The target is a nucleotidyltransferase domain-containing protein from Spirochaetales.

Target sequence: MEDWPVTMRRFLQRRRMQRERTHQELHQRAAAQARDVVELIGQRYRPRRIIQWGSVLHPELFREFSDIDIAVEGITDPELFFRLVGDAEKLTTFPLDIVQLEQIDPAYRALILRKGVVVYECPQ

Starting nanobody, numbered sequentially along the chain: QVQLVESGGGLVQPGGSLRLSCVASGFTLGIQPINWFRQAPGKEREFVAGVVGKLALAYYADSVKGRFTVSRDDAKNTVYLQMNSLKPEDTGVYYCKRYDKRRGEDLWGQGTQVTVSS

This is the structural model for those sequences.
């Protein structure tokens, strides 16, 4: 007779490793799409800065329901900003949360700047 | 069948108020932008207001700032446009819009007429 506890442990371990591999692949796709978004925004709109933050920075926490979180500084015209968001939405299949850094409450802005990574800064 | 349906338009005197609703069906609003546009006779559609993201951040055209408020109710799958201190130049058909990622194109509602007249 096979040892049932050992067989069950191997099954559960295989399932966990497959799930981890799936989440890693999901994160890799999100990170690639986030880079495409940053490149498009930088090229077309020339903002002051773009900050990547949130779960894309944390591969182990990224899941199917995770979003791409980006903060943009230096685009203050609302019509221009929504044009920018519309262009960016076309580059990703993930939910995309773009905030205008000047629009948000200072405490939240400070958090984004502390926890995030500047991924674009406009040359002078 | 995915669609956006506006309602709440009507005839109102200058200085009056109206509340427009944009109900989404066939999909969940999510965190994607929902924008309000308007079109006066003989003119092109123009941006009025929009809401986006987890924080439901609101954005406004200069011509409506301080008078209009956009908001979102995720439980009702609805976006609202509260219009106060209405002026004759606010007259037009009001549309809500979002990008439909599945179809690769904008999804527009049918519009609701707002008329501001003495």
């Amino acid at each position: 007779m096979e040892d049932w506890p050992v067989t069950m442990r191997r099954f559960l371990q295989r399932r966990r490793m497959q799930r981890e591999r799936t989440h890693q692949e999901l994160h890799q796709r999100a990170a690639a799409q986030a880079r495409d978004v940053v490149e498009l925004i930088g090229q077309r709109y020339r903002p002051r800065r773009i900050i990547q933050w949130g779960s894309v920075l944390h591969p182990e926490l990224f899941r199917e329901f995770s979003d791409i979180d980006i903060a943009v500084e230096g685009i203050t015209d609302p019509e221009l900003f929504f044009r920018l968001v519309g262009d960016a939405e076309k580059l990703t299949t993930f939910p995309l949360d773009i905030v205008q850094l000047e629009q948000i409450d200072p405490a939240y802005r400070a958090l984004i700047l502390r926890k995030g990574v500047v991924v674009y800064e406009c040359p002078q | 069948q995915v669609q956006l349906v506006e309602s709440g338009g009507g005839l109102v005197q200058p200085g009056g108020s109206l509340r427009l609703s944009c109900v989404a069906s066939g999909f969940t609003l999510g965190i994607q932008p929902i924008n309000w546009f308007r079109q006066a006779p003989g003119k092109e559609r123009e941006f009025v207001a929009g809401v986006v993201g987890k924080l439901a951040l609101a954005y406004y055209a200069d011509s409506v700032k301080g008078r209009f408020t956009v908001s979102r109710d995720d439980a009702k799958n609805t976006v609202y446009l509260q219009m106060n201190s209405l002026k004759p130049e606010d007259t037009g058909v009001y549309y809500c819009k979002r990008y439909d990622k599945r179809r690769g194109e904008d999804l527009w509602g049918q519009g609701t007429q707002v008329t501001v007249s003495s």

All structures here were computed, and every binding effect is a prediction drawn from them, not a measurement.

## Round 1: I31S + Y99H

In the binder's CDR1, I31 lay against target D67, P95, L96 and D97, while Y99 in CDR3 rested on target E89 and K90. Predicted affinity after I31S + Y99H stood far below that of the starting design, which remained the parent.

The variant could not be placed reliably on the target. Both replacements were smaller and more polar, so lost packing was a plausible cause.

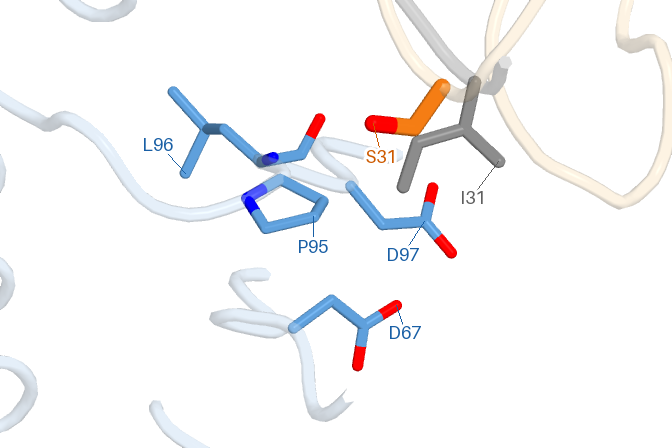
I31S overlaid on the parent's pose, with the old side chain gray, the new one orange and target D67, P95, L96 and D97 blue. Here and below, any dashes link polar atoms that lie close in one sampled model; the description keeps to bonds found in a majority of the models.

## Round 2: Q32H + V52G + L55D

Q32 in CDR1 touched target E89, and CDR2 residues V52 and L55 touched target F82 and Y108, respectively. The affinity prediction for Q32H + V52G + L55D was a steep decline from the parent.

No dependable pose emerged. Removing the valine side chain and putting a charge beside an aromatic ring may both have cost hydrophobic contact.

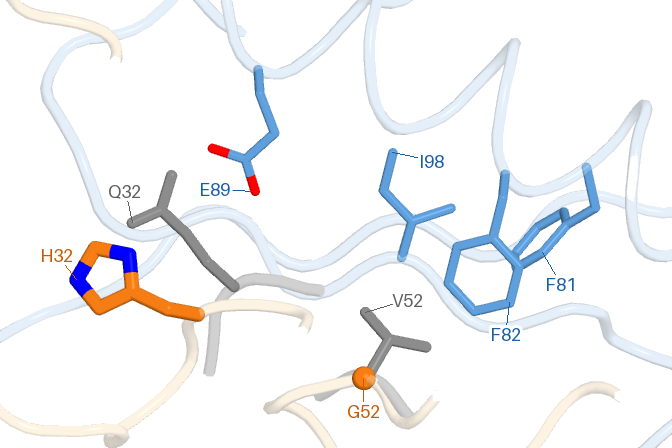
Q32H and V52G overlaid on the parent's pose, near target F81, F82, E89 and I98.

## Round 3: I31Y + Q32A

These substitutions replaced binder I31, beside target D67 and P95 to D97, and binder Q32, beside target E89. With I31Y + Q32A swapped in, the nanobody ended up a weaker predicted binder.

Its placement was uncertain. Tyrosine may have fitted the isoleucine's site poorly, although the loss of glutamine could also have contributed.

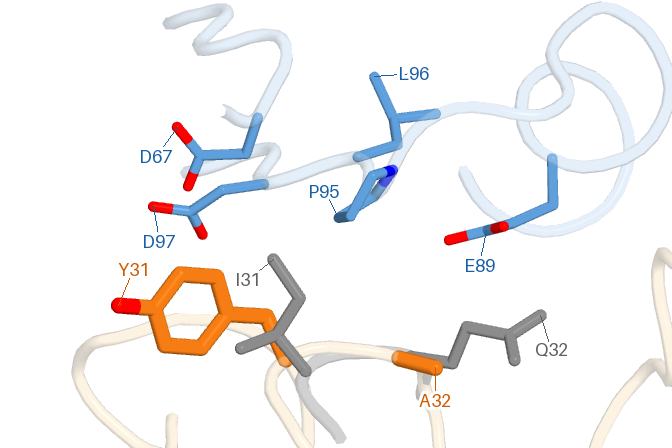
I31Y and Q32A with target D67, E89, P95, L96 and D97.

## Round 4: L29S + G50L

L29 in CDR1 had no lasting target contact, and G50 in CDR2 only grazed target F82. With L29S + G50L, binding was expected to increase, and the variant became the parent.

Binder S29 stayed off the interface, whereas L50 reached target F81, F82 and V85. Binder F37 gained contact with target F82 as binder P33 and N35 lost it, and binder Q32 eased away from target E89. Binder K101 added contact with target T93 and a hydrogen bond to the E89 backbone. Leucine probably filled a gap over a hydrophobic patch, though neither substitution was tested alone.

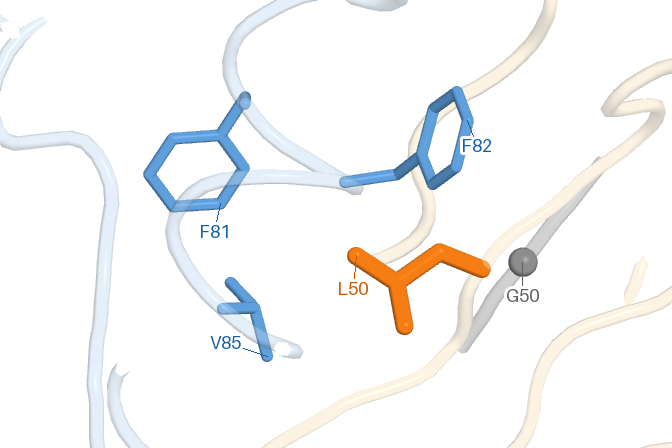
G50L with target F81, F82 and V85.

## Round 5: Y59D + D106Y

Y59 in CDR2 lay against target F81, Q100 and Q103 and hydrogen-bonded to the Q100 backbone. D106 in CDR3 scarcely reached target K90. The predicted effect of Y59D + D106Y on binding was strongly negative.

The complex had no trustworthy pose. A short, charged aspartate probably could not replace the tyrosine's ring or its hydrogen bond, but the second substitution may have shared the blame.

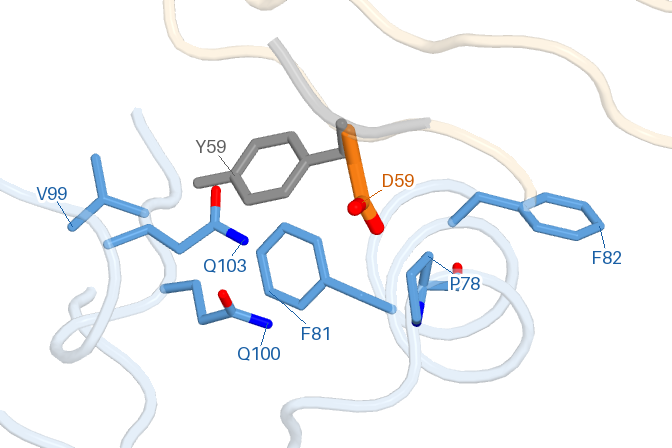
Y59D overlaid on the parent's pose, near target F81, Q100 and Q103.

## Round 6: T28V + P33A

Within CDR1, T28 made no steady contact, while P33 sat against target V85 and E89. The main point about T28V + P33A was that it strengthened the modelled interaction, so both substitutions were carried forward.

The backbone of binder A33 now hydrogen-bonded to target E89. Binder I31 firmed up its contact with target L96, although binder K101 lost its salt bridge to target E89. Proline lacks a backbone NH, so supplying one beside a glutamate was a likely source of the gain.

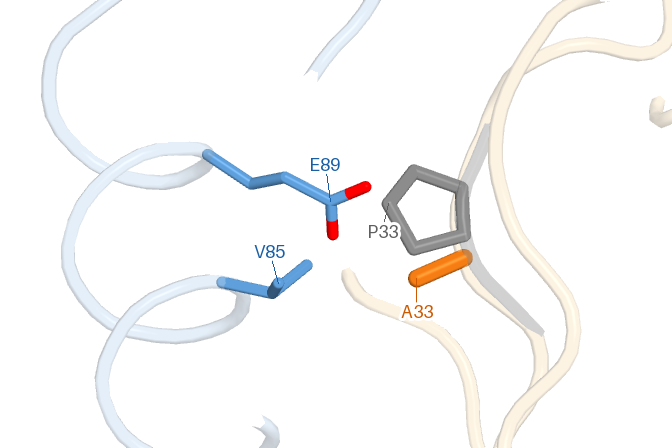
P33A with target V85 and E89.

## Round 7: G30P + Q32G + I34T

Of these CDR1 residues, G30 and I34 had no persistent target contact, and Q32 only brushed target E89. Computed affinity after G30P + Q32G + I34T stood above that of the parent, and all three were kept.

The contacts were essentially unchanged and did not explain the gain. Moving a glycine and adding a proline might have favored the loop's bound shape.

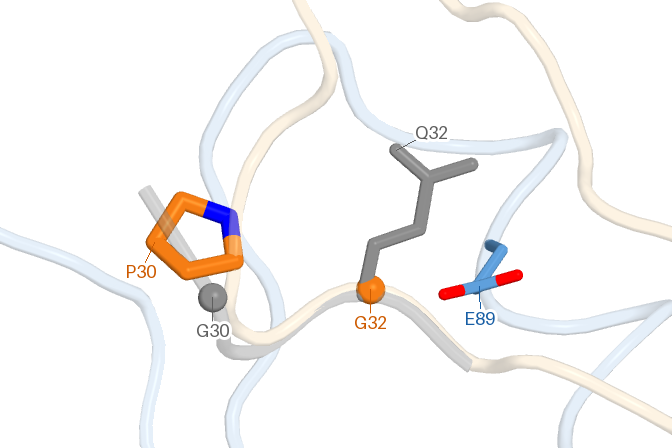
Q32G and G30P with target E89.

## Round 8: G53I + L55Y + Y59V

In CDR2, G53 grazed target D97, L55 leaned on target Y108, and Y59 engaged target F81, Q100 and Q103. For G53I + L55Y + Y59V, the affinity forecast was a large drop from the parent.

No reliable pose was found. As in round 5, losing the binder's Y59 was a reasonable suspect, and a branched residue at position 53 may also have strained the loop.

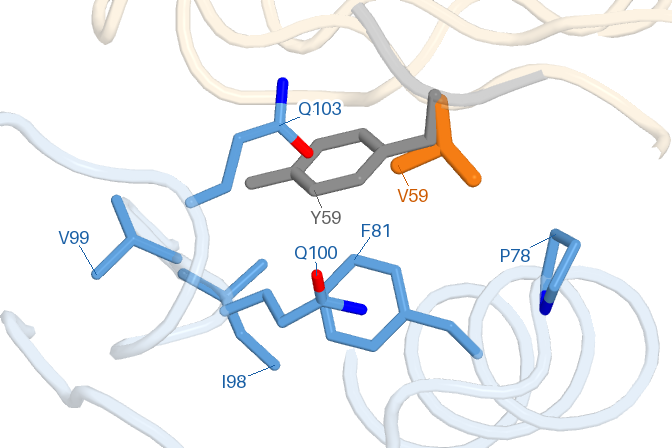
Y59V overlaid on the parent's pose, near target F81, Q100 and Q103.

## Round 9: L50F + L55Y

Binder L50 covered target F81 and F82, and binder L55 met target Y108. Swapping in L50F + L55Y left a binder predicted to be weaker than the parent.

Both rings kept those partners, and F50 also reached target V85. Binder N35 and F47 picked up target F82 and E79, respectively. The contacts thus gave no clear reason for the decline, though rigid rings may have fitted less comfortably than leucines.

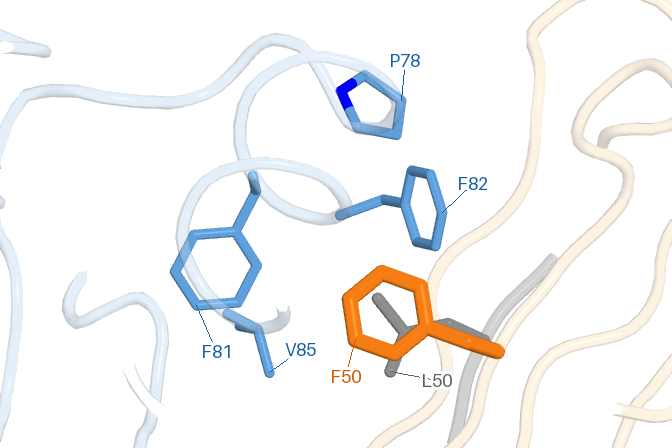
L50F with target P78, F81, F82 and V85.

## Round 10: A33V + G53K

Binder A33 bonded through its backbone to target E89, and binder G53 lay at the edge of target D97. Once A33V + G53K was introduced, binding was expected to decrease sharply.

Binder V33 touched target V85 and E89 without the hydrogen bond. Binder K53 formed a salt bridge with target D67, while binder I31 lost target D67, P95 and L96. The lysine may have displaced I31, trading established packing for an ion pair.

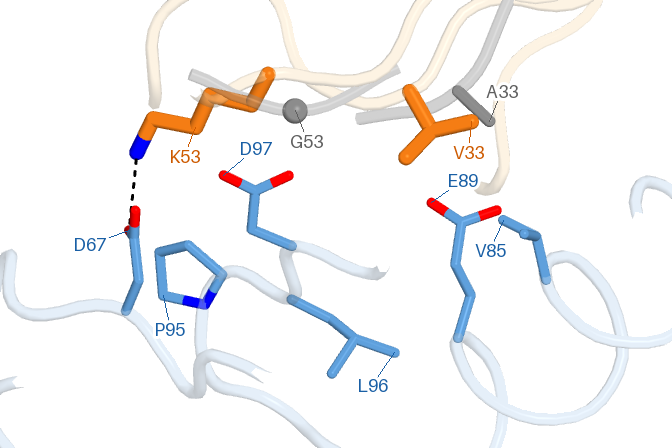
A33V and G53K with target D67, V85, E89 and P95 to D97.

## Round 11: V52L + L55N

Binder V52 now only skimmed target V85 and I98, while binder L55 still rested on target Y108. The computed effect of V52L + L55N on binding was about neutral, and the parent was retained.

Binder L52 settled against target V85 and I98, and binder N55 hydrogen-bonded to target Y108. Losses elsewhere may have offset this: binder I31 and K54 stopped packing against target L96 and D97, respectively, and binder A58 lost its backbone hydrogen bond to target Q103.

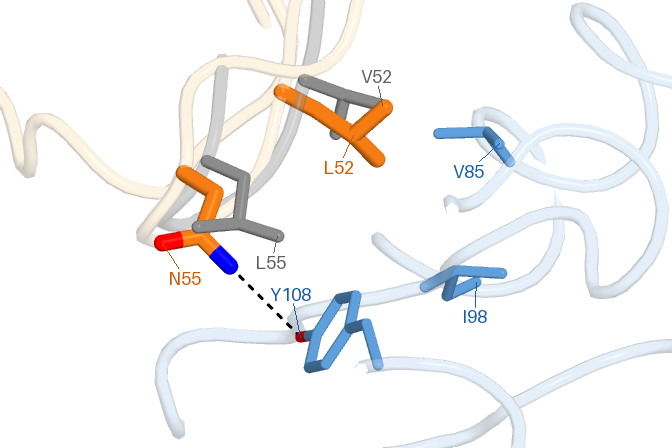
V52L and L55N with target V85, I98 and Y108.

## Round 12: N35L + Y99R + D106Y

Binder N35 and D106 made marginal contact with target F82 and K90, respectively, and binder Y99 lay across target E89 and K90. What mattered about N35L + Y99R + D106Y was that it greatly weakened the predicted interaction.

The pose shifted. Binder R99 formed a salt bridge with target E89 and bonded to the G86 backbone, binder L35 and Y106 gathered on target F82, and binder R45 paired with target E79. Binder I31, however, lost target D67, P95 and L96, and the new contacts apparently could not compensate.

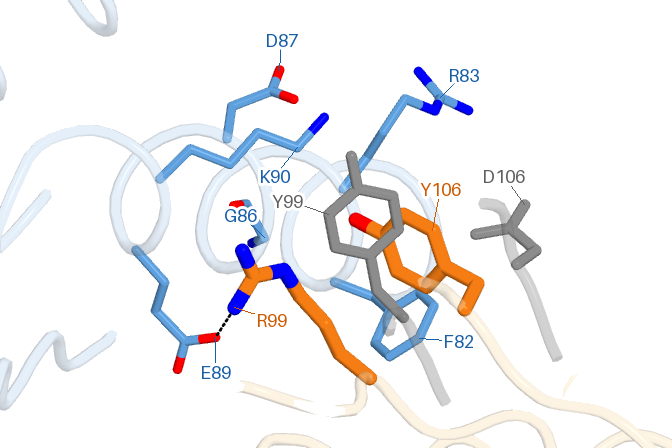
Y99R and D106Y near target F82, G86, E89 and K90, with the parent overlaid on the variant's pose.

## Round 13: G53P + Y99W + D106V

Binder G53 and D106 lightly touched target D97 and K90, respectively, while binder Y99 covered target E89 and K90. Modelled affinity after G53P + Y99W + D106V fell far below the parent's.

The binding mode was unresolved. Proline may have distorted CDR2, or tryptophan may have been too bulky against the target helix.

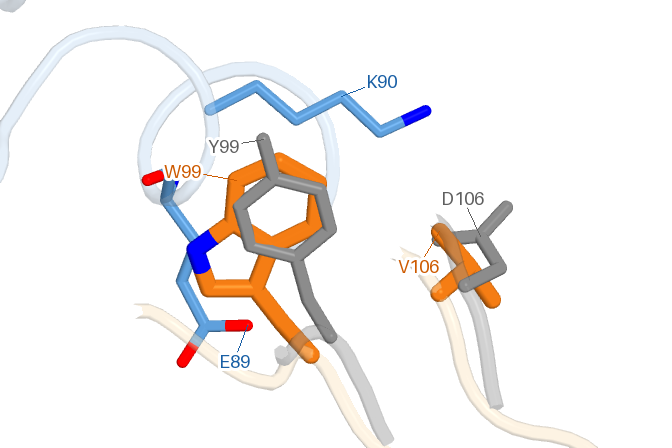
Y99W and D106V overlaid on the parent's pose, near target E89 and K90.

## Round 14: L50P + Y99I

Binder L50 contacted target F81 and F82, and binder Y99 met target E89 and K90. The predicted result of L50P + Y99I was a severe decline in affinity.

No convincing pose was obtained. Proline could have disrupted the backbone while giving up leucine's reach, and isoleucine lacked tyrosine's flat face.

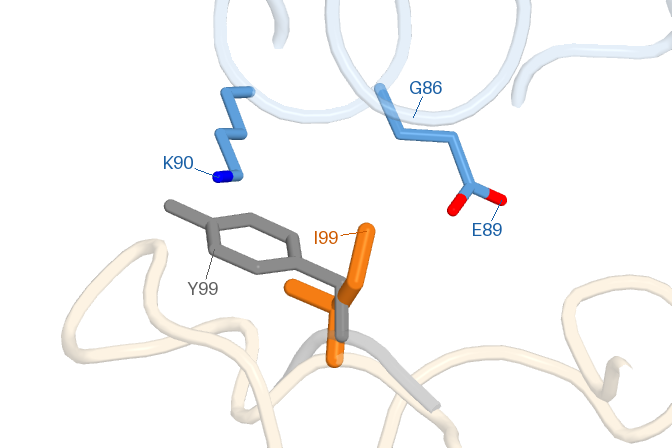
Y99I overlaid on the parent's pose, near target G86, E89 and K90.

## Round 15: I31M + K54W + Y59W

K54 in CDR2 formed salt bridges with target D67, D69 and D97, plus a backbone hydrogen bond to D97. Binder I31 sat alongside, on target D67 and P95 to D97, and binder Y59 held target F81, Q100 and Q103. With I31M + K54W + Y59W in place, the nanobody ended up a much weaker predicted binder.

It could not be positioned with confidence. Removing the positive charge from an acidic cluster was a likely cause, though the other substitutions also altered well-engaged residues.

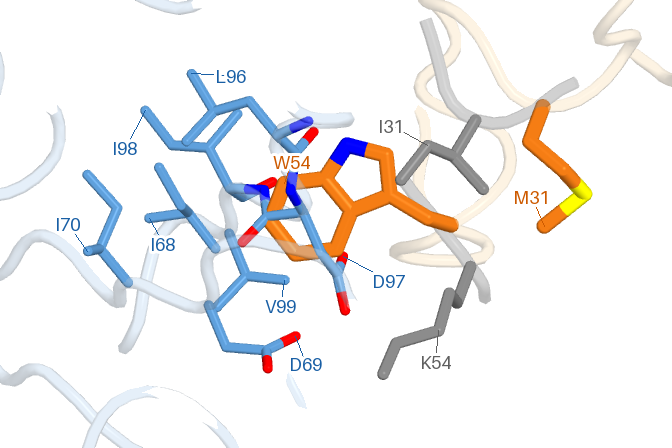
K54W and I31M overlaid on the parent's pose, near target D69, L96, D97 and I98.

## Round 16: I31G + L50G

Binder I31 rested on target D67 and P95 to D97, and binder L50 on target F81 and F82. For I31G + L50G, binding was expected to decrease relative to the parent.

Binder G31 and G50 only grazed target L96 and F82, respectively. Binder A33 and N35 took up contact with target F82 as binder F37 lost it. This rearrangement probably could not replace the missing hydrophobic side chains.

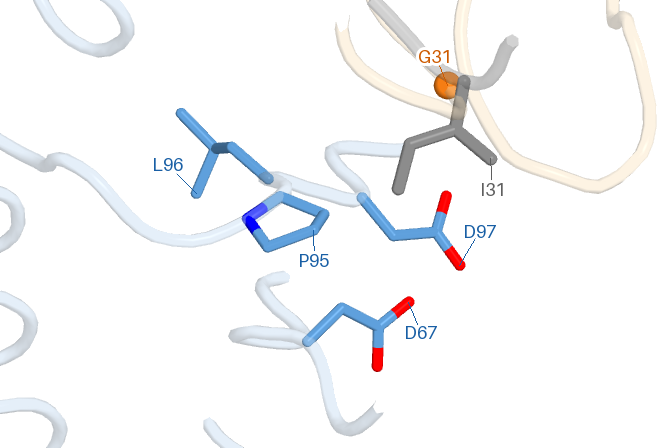
I31G with target D67, P95, L96 and D97.

## The final design and the target's preferences

The best design came from round 7 and carried T28V + L29S + G30P + Q32G + P33A + I34T + G50L. It was predicted to bind far better than the start, with a confidently modelled interface.

Final sequence: QVQLVESGGGLVQPGGSLRLSCVASGFVSPIGATNWFRQAPGKEREFVALVVGKLALAYYADSVKGRFTVSRDDAKNTVYLQMNSLKPEDTGVYYCKRYDKRRGEDLWGQGTQVTVSS

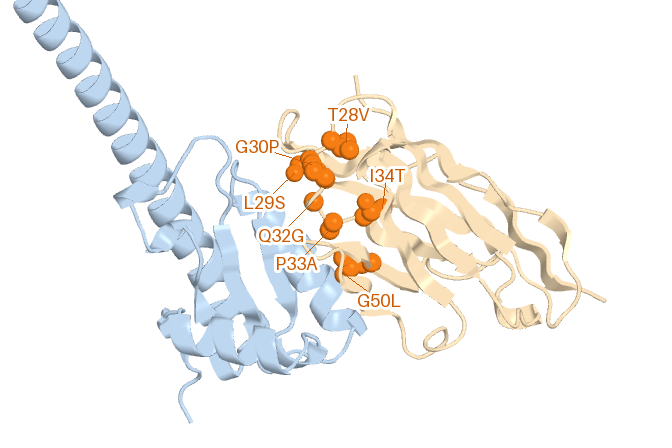
The final complex, with the target pale blue, the binder pale orange and side chains that differ from the start as orange spheres.

The predictions favored hydrophobic cover for target F81 and F82, supplied by binder L50 with Y59 and framework F37 and F47. At the target's acidic D67, D69 and D97, they favored a positive K54 on the binder, with the aliphatic I31 beside it. Around target E89, the preferred binder had a small residue with a free backbone NH at 33, tyrosine at 99, and K101 bonding to the target backbone. Binder positions 52 and 55 tolerated leucine and asparagine together.

The predictions disfavored every variant that replaced binder I31, G53, K54, Y59 or Y99, or exchanged L50 for glycine, proline or phenylalanine. Because substitutions always came in groups, these preferences for single positions remain inferences. Extra aromatic bulk brought no predicted benefit, nor did new salt bridges gained while I31 lost its packing.